The target was a DUF4304 domain-containing protein from Eubacteriales.

Target sequence: MKINKQVQMQIFKQIKDISIREGFKANSSSIYKVMGDNFVHVDYLIVESKKLVFRIYVKKYSYDKIFWTILKMDENLKKKDSLRATGAFRAPSILIKKGEYEYLEDVKELSESFVSEVITVINSFLVDLDINKYVITHEDLQDNMILKCLAYIDADKQSKAVLIAKKELENENKGRFENDGKGFFEWLLF

Starting minibinder sequence: MDDEKLFKLFSKFMEFVEENDIEVDDDEAINVFNLMSEVFEEYDLESQDLSDKELTEAIIDFLETEGKQFIPNGEKFKKLLKKYAESLD

The predicted pose of the binder on its target:
Amino acid sequence: MKINKQVQMQIFKQIKDISIREGFKANSSSIYKVMGDNFVHVDYLIVESKKLVFRIYVKKYSYDKIFWTILKMDENLKKKDSLRATGAFRAPSILIKKGEYEYLEDVKELSESFVSEVITVINSFLVDLDINKYVITHEDLQDNMILKCLAYIDADKQSKAVLIAKKELENENKGRFENDGKGFFEWLLF
Amino acid sequence: MDDEKLFKLFSKFMEFVEENDIEVDDDEAINVFNLMSEVFEEYDLESQDLSDKELTEAIIDFLETEGKQFIPNGEKFKKLLKKYAESLD
């Protein structure tokens, strides 16, 4: 138990150190980076004391500003970018990869392999990609209708976001992100 | 390591979950770790002389704060953290 905890802390430290050298910022549970107009973030954890699990996300950097403006949480605009990565009040992101690594005896090799894969996956996904168009044209994303609203507003097509919100409310879907008793779609029309 | 208390709390919580045969999948495990990490940063808990029970209660209080329903699986985590806090007498 204690040995496993010490090894876990070593892996997290190695991932953090390698990621910072590669231009990421880090908090205790994630790495993140602004890449042009996009915000990439990765969270990861060692589970069952034997595997590293991870999730790689991307969104437009602007999505959180739009999200907080709709939800009347403008105070978050003054806070650090870690809020966009792991904060409770962060805009939804595109999950581009979810995976795992079996625990390796060589902590450095595990950490280097993981960060290398993260960089490769992110760079491959973003090649010539318009995030707004990707969100609008894909139907099976997590929080899909909320993401589409954010993408349409960012693309200066607010009337399409309003149409989505009206249709969601007609189907009794308020949006799961509630503030002051109103869901996301209710706030968008307010 | 800067996050020693965070990793200790998370490790003990997950041991409790395993010992009680509670299902927590990998996504849920990452989500609760992110929750704990956010609360530790928000209130600077690493620098405070708090017991494991007091740290756990800080996480519970954050979940019960109005406007914090954004956390995936938040009601499940609140119930589990309350059970864990009770076990720490």
């Amino acid at each position: 138990m204690k040995i496993n905890k010490q090894v876990q802390m070593q892996i997290f430290k190695q991932i953090k150190d390698i990621s910072i050298r590669e231009g990421f910022k880090a908090n205790s549970s994630s790495i993140y980076k602004v890449m042009g107009d996009n915000f990439v973030h990765v969270d990861y954890l060692i589970v069952e004391s034997k595997k590293l699990v991870f999730r790689i996300y991307v969104k437009k950097y602007s999505y959180d500003k739009i999200f907080w403006t709709i939800l009347k949480m403008d105070e978050n605009l003054k806070k650090k970018d870690s809020l966009r990565a792991t904060g409770a009040f962060r805009a939804p992101s595109i999950l581009i990869k979810k995976g795992e690594y079996e625990y390796l005896e060589d902590v450095k090799e595990l950490s280097e392999s993981f960060v290398s894969e993260v960089i490769t996956v992110i760079n491959s996904f973003l090649v010539d990609l318009d995030i707004n168009k990707y969100v609008i044209t894909h139907e099976d994303l997590q929080d899909n209708m909320i993401l589409k609203c954010l993408a349409y507003i960012d693309a200066d097509k607010q009337s399409k976001a309003v149409l989505i919100a009206k249709k969601e409310l007609e189907n009794e879907n308020k949006g799961r992100f509630e503030n002051d008793g109103k869901g996301f779609f209710e706030w968008l029309l307010f | 390591m800067d996050d020693e208390k965070l990793f200790k709390l998370f490790s003990k919580f997950m041991e409790f979950v395993e010992e009680n045969d509670i299902e927590v999948d990998d996504d849920e495990a990452i989500n609760v770790f992110n929750l704990m990490s956010e609360v530790f940063e928000e209130y600077d808990l690493e620098s405070q002389d708090l017991s494991d029970k007091e740290l756990t209660e800080a996480i519970i209080d954050f979940l019960e704060t109005e406007g914090k329903q954004f956390i995936p699986n938040g009601e499940k985590f609140k119930k589990l953290l309350k059970k864990y806090a009770e076990s720490l007498d």

Every structure and binding effect described here was computed, not measured.

The first design made the change E38S in the binder's second helix, where the glutamate had rested against target G87 and A88 and hydrogen-bonded to the A88 backbone. Predicted affinity increased, and this design became the incumbent. The serine settled against target T86 and F89, while binder S37, E41 and E42 gained, respectively, a hydrogen bond to target S29, contact with L83 and a salt bridge with K79. Binder F70 lost touch with target A88. The shorter side chain may have let the helix sit closer.

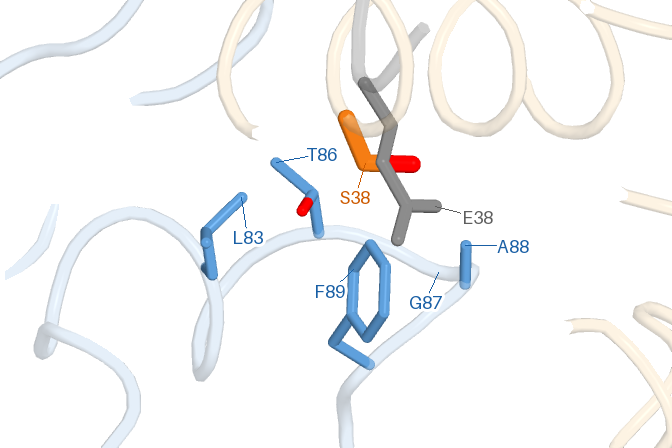
E38S beside target T86, G87, A88 and F89, with the old side chain gray, the new one orange and target residues blue. Dashes in these pictures mark polar contacts in a single prediction; the text counts only contacts that most of the models share.

In the same helix, I30L replaced an isoleucine lying across the target's strand residues D43, L45, V53 and R55. The calculation had no clear preference, so the incumbent stayed. Leucine kept those neighbors and added target Y44, suggesting that either aliphatic shape could cover this patch.

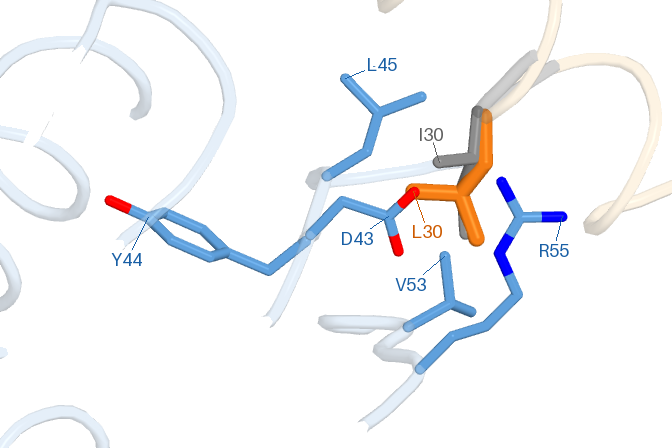
I30L among target D43, Y44, L45, V53 and R55.

Near the binder's amino terminus, D3Q altered a loop residue that touched and hydrogen-bonded to target S28. The modelled interaction was essentially unchanged, and D3 was retained. Glutamine made the same contacts, so the bond apparently did not need a charged partner.

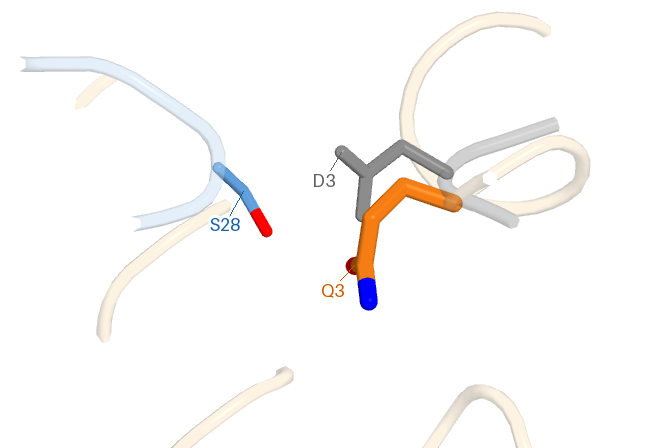
D3Q next to target S28.

The next design combined D26V and F33S in the second helix. Binder D26 had formed a salt bridge with target K51 and touched V53, close to the like charges of E48 and E100. Binder F33 had lain against target F12, S29 and L45. The pair was disfavored by the calculation and dropped. Valine kept only the V53 contact, and serine merely grazed S29 and L45. Lost hydrophobic burial, the lost salt bridge or both could have been responsible.

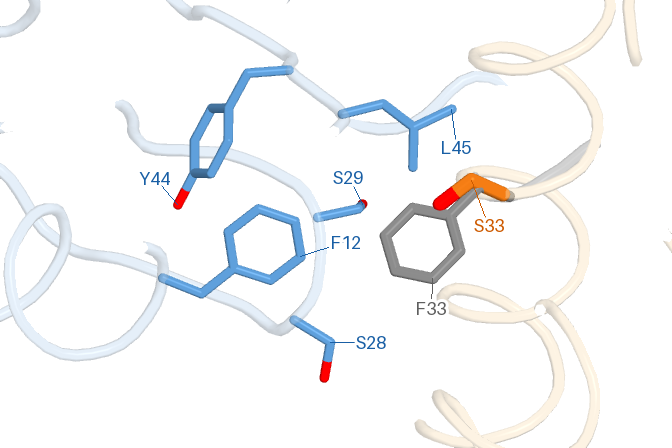
F33S with target F12, S29 and L45.

D27L exchanged a second-helix aspartate that formed salt bridges with target R55 and K98. Predicted affinity held about steady, and the change was not kept. Leucine leaned against R55 with neither bridge. Nonpolar contact may have compensated, or the ion pairs may have been worth little after the cost of shedding water.

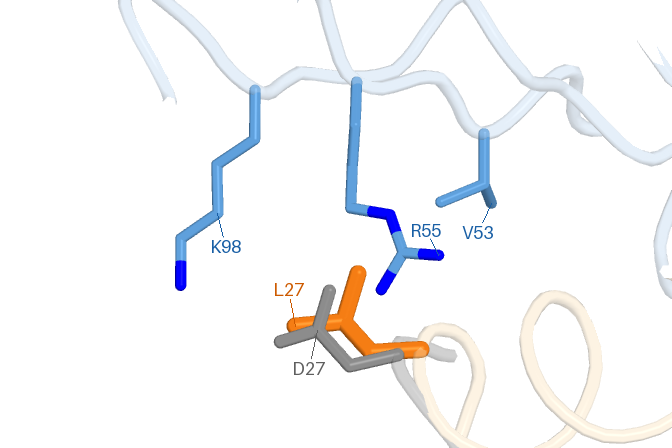
D27L near target V53, R55 and K98.

One turn along, binder N31 hydrogen-bonded to target R55, and N31D gave this position a negative charge. The design was level with the incumbent by the score and did not replace it. The hydrogen bond became a salt bridge, which perhaps added little because binder D27 already paired with that arginine.

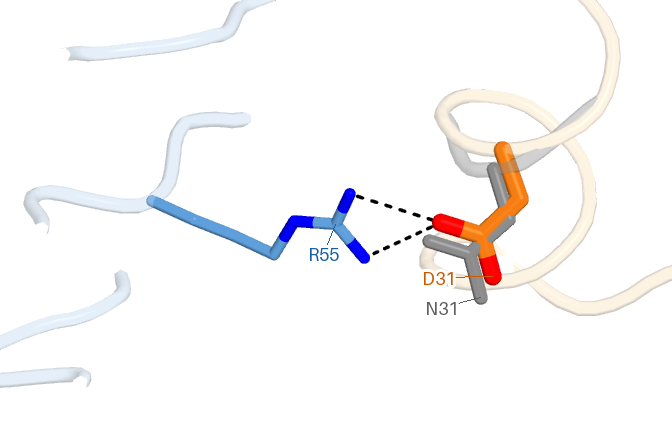
N31D beside target R55.

N34R and L35W came together in the second helix. The asparagine had hydrogen-bonded to target S29 and D43, whereas the leucine had no consistent target contact. The modelled interaction got weaker, and both changes were discarded. Arginine formed a salt bridge with target D43 and bonded to the T86 and G87 backbone, but also approached the positive R90. Tryptophan found no lasting partner on the target. Binder N31 lost its bond to target R55, and binder S38 and E42 came away from target F89. Repulsion or added bulk plausibly disturbed the helix's seating, though neither change was tested alone.

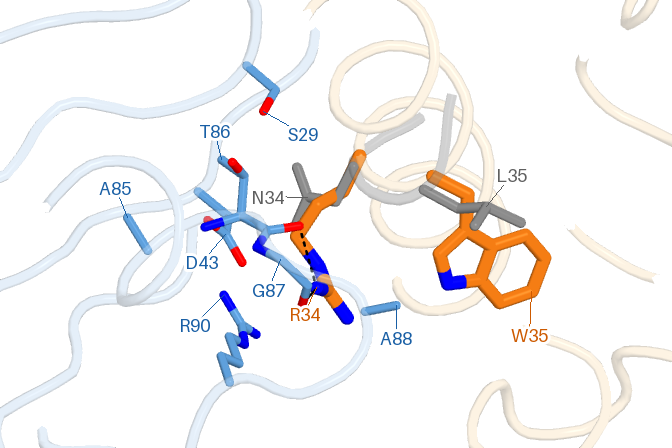
N34R and L35W with target S29, D43, T86, G87 and R90.

Another design paired F7V in the first helix with Q69E in a loop. The phenylalanine had contacted target M9 and F12, while the glutamine had touched target F177 and E178 and bonded to the latter's backbone. The calculation neither favored nor disfavored the pair, leaving the incumbent in place. Valine met target K5, Q8 and M9, and glutamate sat by the like-charged E178 without the hydrogen bond. New contacts from binder E4 to target K5 and from binder S11 to target I3 may have offset the losses.

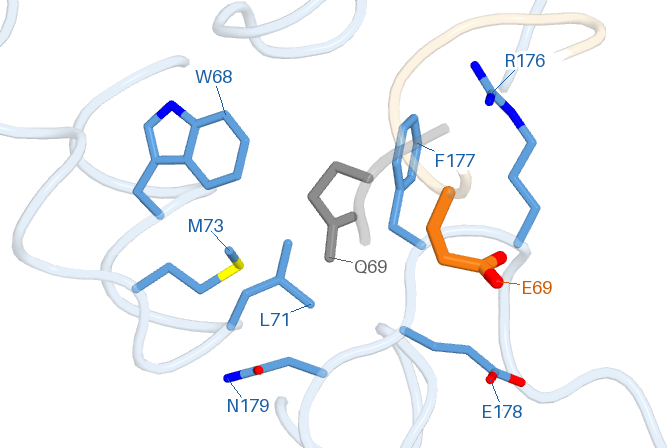
Q69E near target R176, F177 and E178.

N34T and Q69G then replaced the helix asparagine bonded to target S29 and D43 and the loop glutamine that met target F177 and E178. This design was superior by the score and became the incumbent, carrying both changes forward with E38S. Threonine fitted against target D43 and T86 without the former hydrogen bonds. The glycine backbone bonded to target R176, and binder K68 gained a backbone-to-backbone hydrogen bond with target E178. Binder S38 also reached target G87 and bonded to the A88 backbone. A compact helix residue and a more flexible loop may have allowed a closer fit, but the credit could not be divided between them.

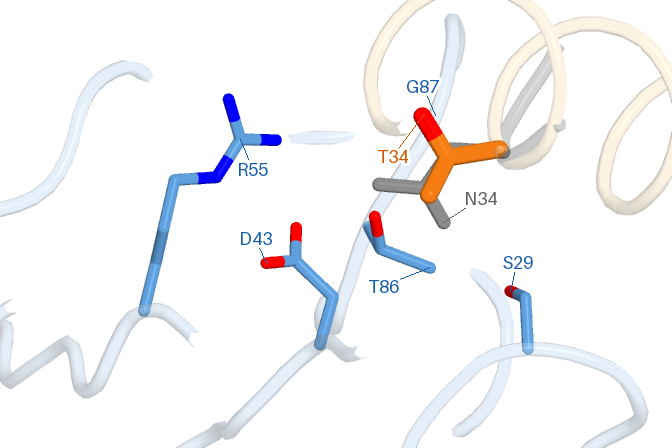
N34T among target S29, D43, R55, T86 and G87.

I30L was tried again on the new incumbent, whose isoleucine still covered target D43, L45, V53 and R55. There was no appreciable shift in predicted affinity, and isoleucine stayed. Leucine again added target Y44, supporting the idea that the two side chains served about equally here.

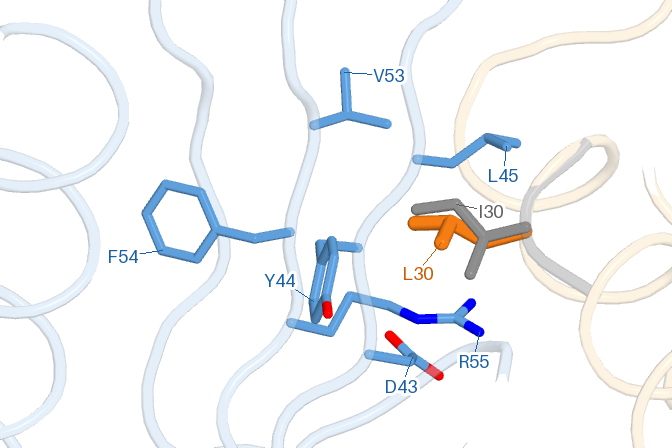
I30L against target D43, Y44, L45, V53, F54 and R55.

K8S and S38A changed a first-helix lysine that only brushed target K5 and the serine that touched target G87 and F89 and bonded to the A88 backbone. The modelled interaction remained about as strong, and neither change was adopted. Binder S8 still skimmed K5, while alanine lay against target T86 and F89 without the bond. Binder F70 gained target F67, but binder K68 and I71 lost target E178 and G87, respectively. Small size therefore seemed more important than a hydroxyl at position 38.

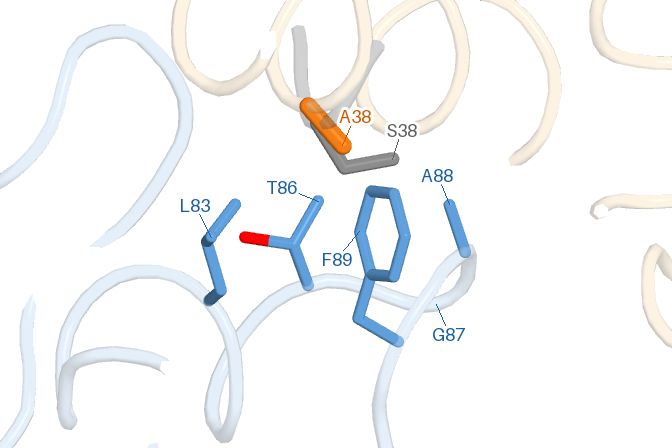
S38A beside target T86, G87, A88 and F89.

S11A in the first helix was combined with F33Q in the second. The serine had touched target K5, and the phenylalanine target F12, S29 and L45. By the score this was roughly a tie, so the incumbent stood. Alanine made only faint contact with target I3 and K5. Glutamine retained F12 and S29 and hydrogen-bonded to target Q8 and the Y44 backbone, possibly making up for the missing ring. Binder K68 lost its backbone bond to target E178, while binder F70 gained contact with target F67 and E178.

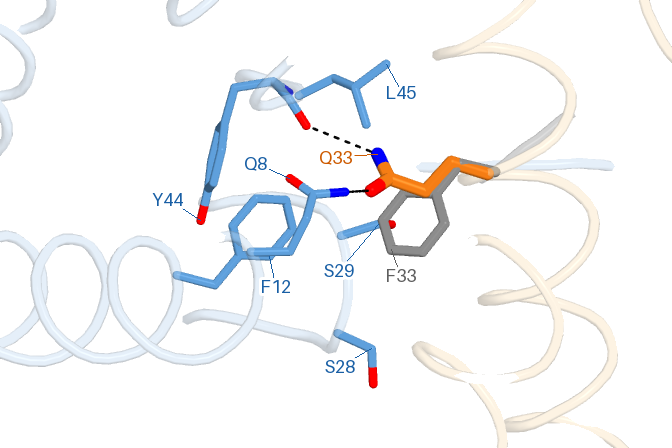
F33Q with target Q8, F12, S29, Y44 and L45.

F33Q was also made alone, replacing the ring that lay against target F12, S29 and L45. Predicted affinity was again little changed, and F33 was kept. The glutamine's hydrogen bonds reappeared, as did the shifts at binder K68 and F70. An aromatic ring thus appeared dispensable when a polar side chain could reach bonding partners, which the shorter serine in the earlier pair had not done.

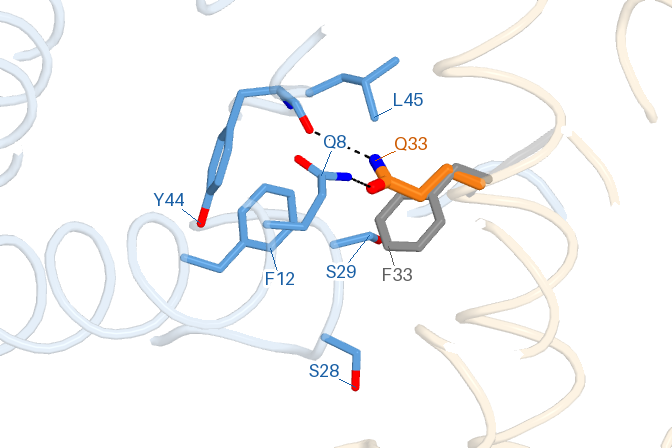
F33Q on its own, among target Q8, F12, S29, Y44 and L45.

F7W and F62Y altered aromatic residues in the first and third helices. Binder F7 had contacted target Q8, M9 and F12, and binder F62 had rested on target A88 and F89. The calculation rated the design about equal to the incumbent, which remained. Tryptophan extended to target K5 and L45, tyrosine added a hydrogen bond to the A88 backbone, and binder S38 traded contact with target G87 for A88. The contacts did not explain why these additions brought no gain.

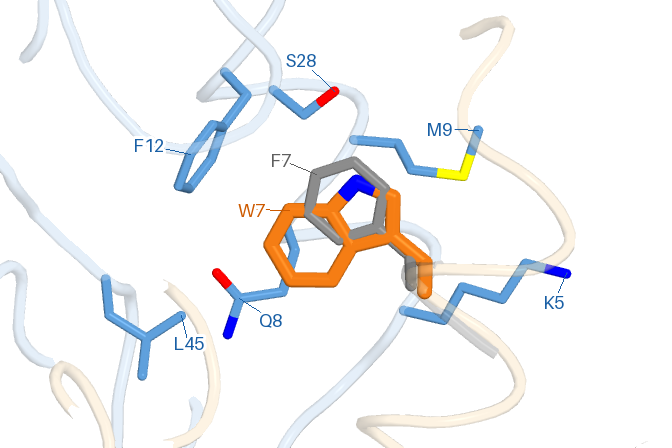
F7W near target K5, Q8, M9, F12 and L45.

D26Y was paired with F33Q in the second helix. The aspartate had bridged to target K51 and touched V53 near the negative E100, and the phenylalanine had covered target F12, S29 and L45. The modelled interaction got neither clearly stronger nor weaker, and the pair was set aside. Tyrosine spread over target M1, V47, K51 and V53, while glutamine repeated its bonds to target Q8 and Y44. Since F33Q alone had been neutral, broader packing and relief of repulsion probably balanced the lost salt bridge.

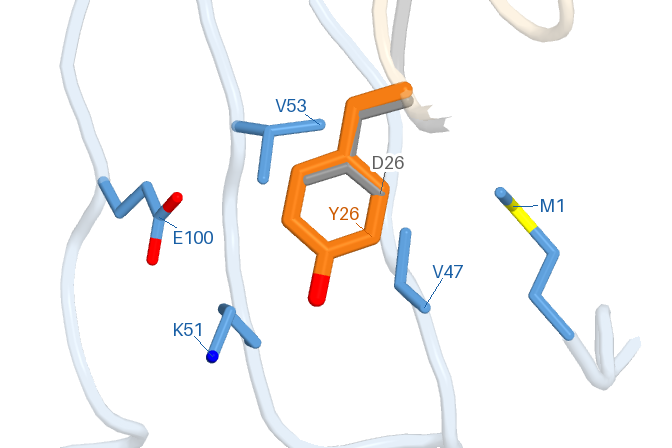
D26Y among target M1, V47, K51, V53 and E100.

The best design overall carried N34T, E38S and Q69G. It was favored over the start by the calculation, and its interface was predicted with confidence.

Final sequence: MDDEKLFKLFSKFMEFVEENDIEVDDDEAINVFTLMSSVFEEYDLESQDLSDKELTEAIIDFLETEGKGFIPNGEKFKKLLKKYAESLD

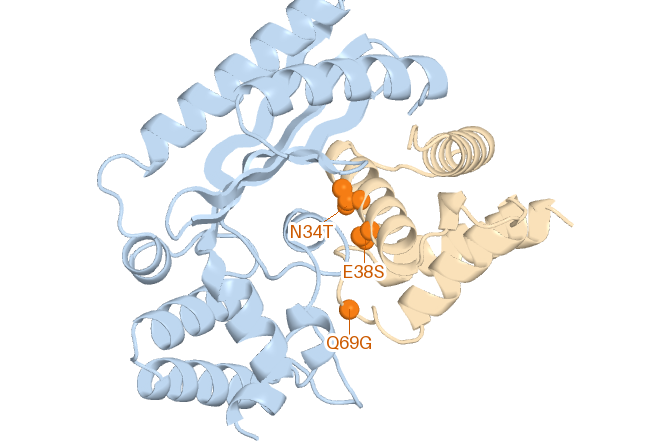
The final complex, with the target pale blue, the binder pale orange and the changes N34T, E38S and Q69G marked by orange spheres.

For this target, the predictions favored a binder whose second helix presented compact residues to the target loop from T86 to F89: serine or alanine at position 38, and threonine at 34. The threonine was favored together with glycine at 69, in a binder loop whose backbone bonded to target R176 and E178. Binder F7, F10, I30 and F33 covered the hydrophobic surface around target M9, F12, L45 and V53, and binder F70 lay against target W68, M73 and F177. Position 30 accepted isoleucine or leucine, 33 accepted phenylalanine or a hydrogen-bonding glutamine, and 7 tolerated smaller or larger hydrophobic residues in paired changes. Binder D26, D27 and E42 complemented the target's basic residues, although nonpolar contact could stand in at 26 and 27, and extra charge at 31 added no clear benefit. The predictions argued against combining bulky residues at 34 and 35, with a positive charge near target R90, and against stripping contacts from 26 and 33 together without supplying new ones.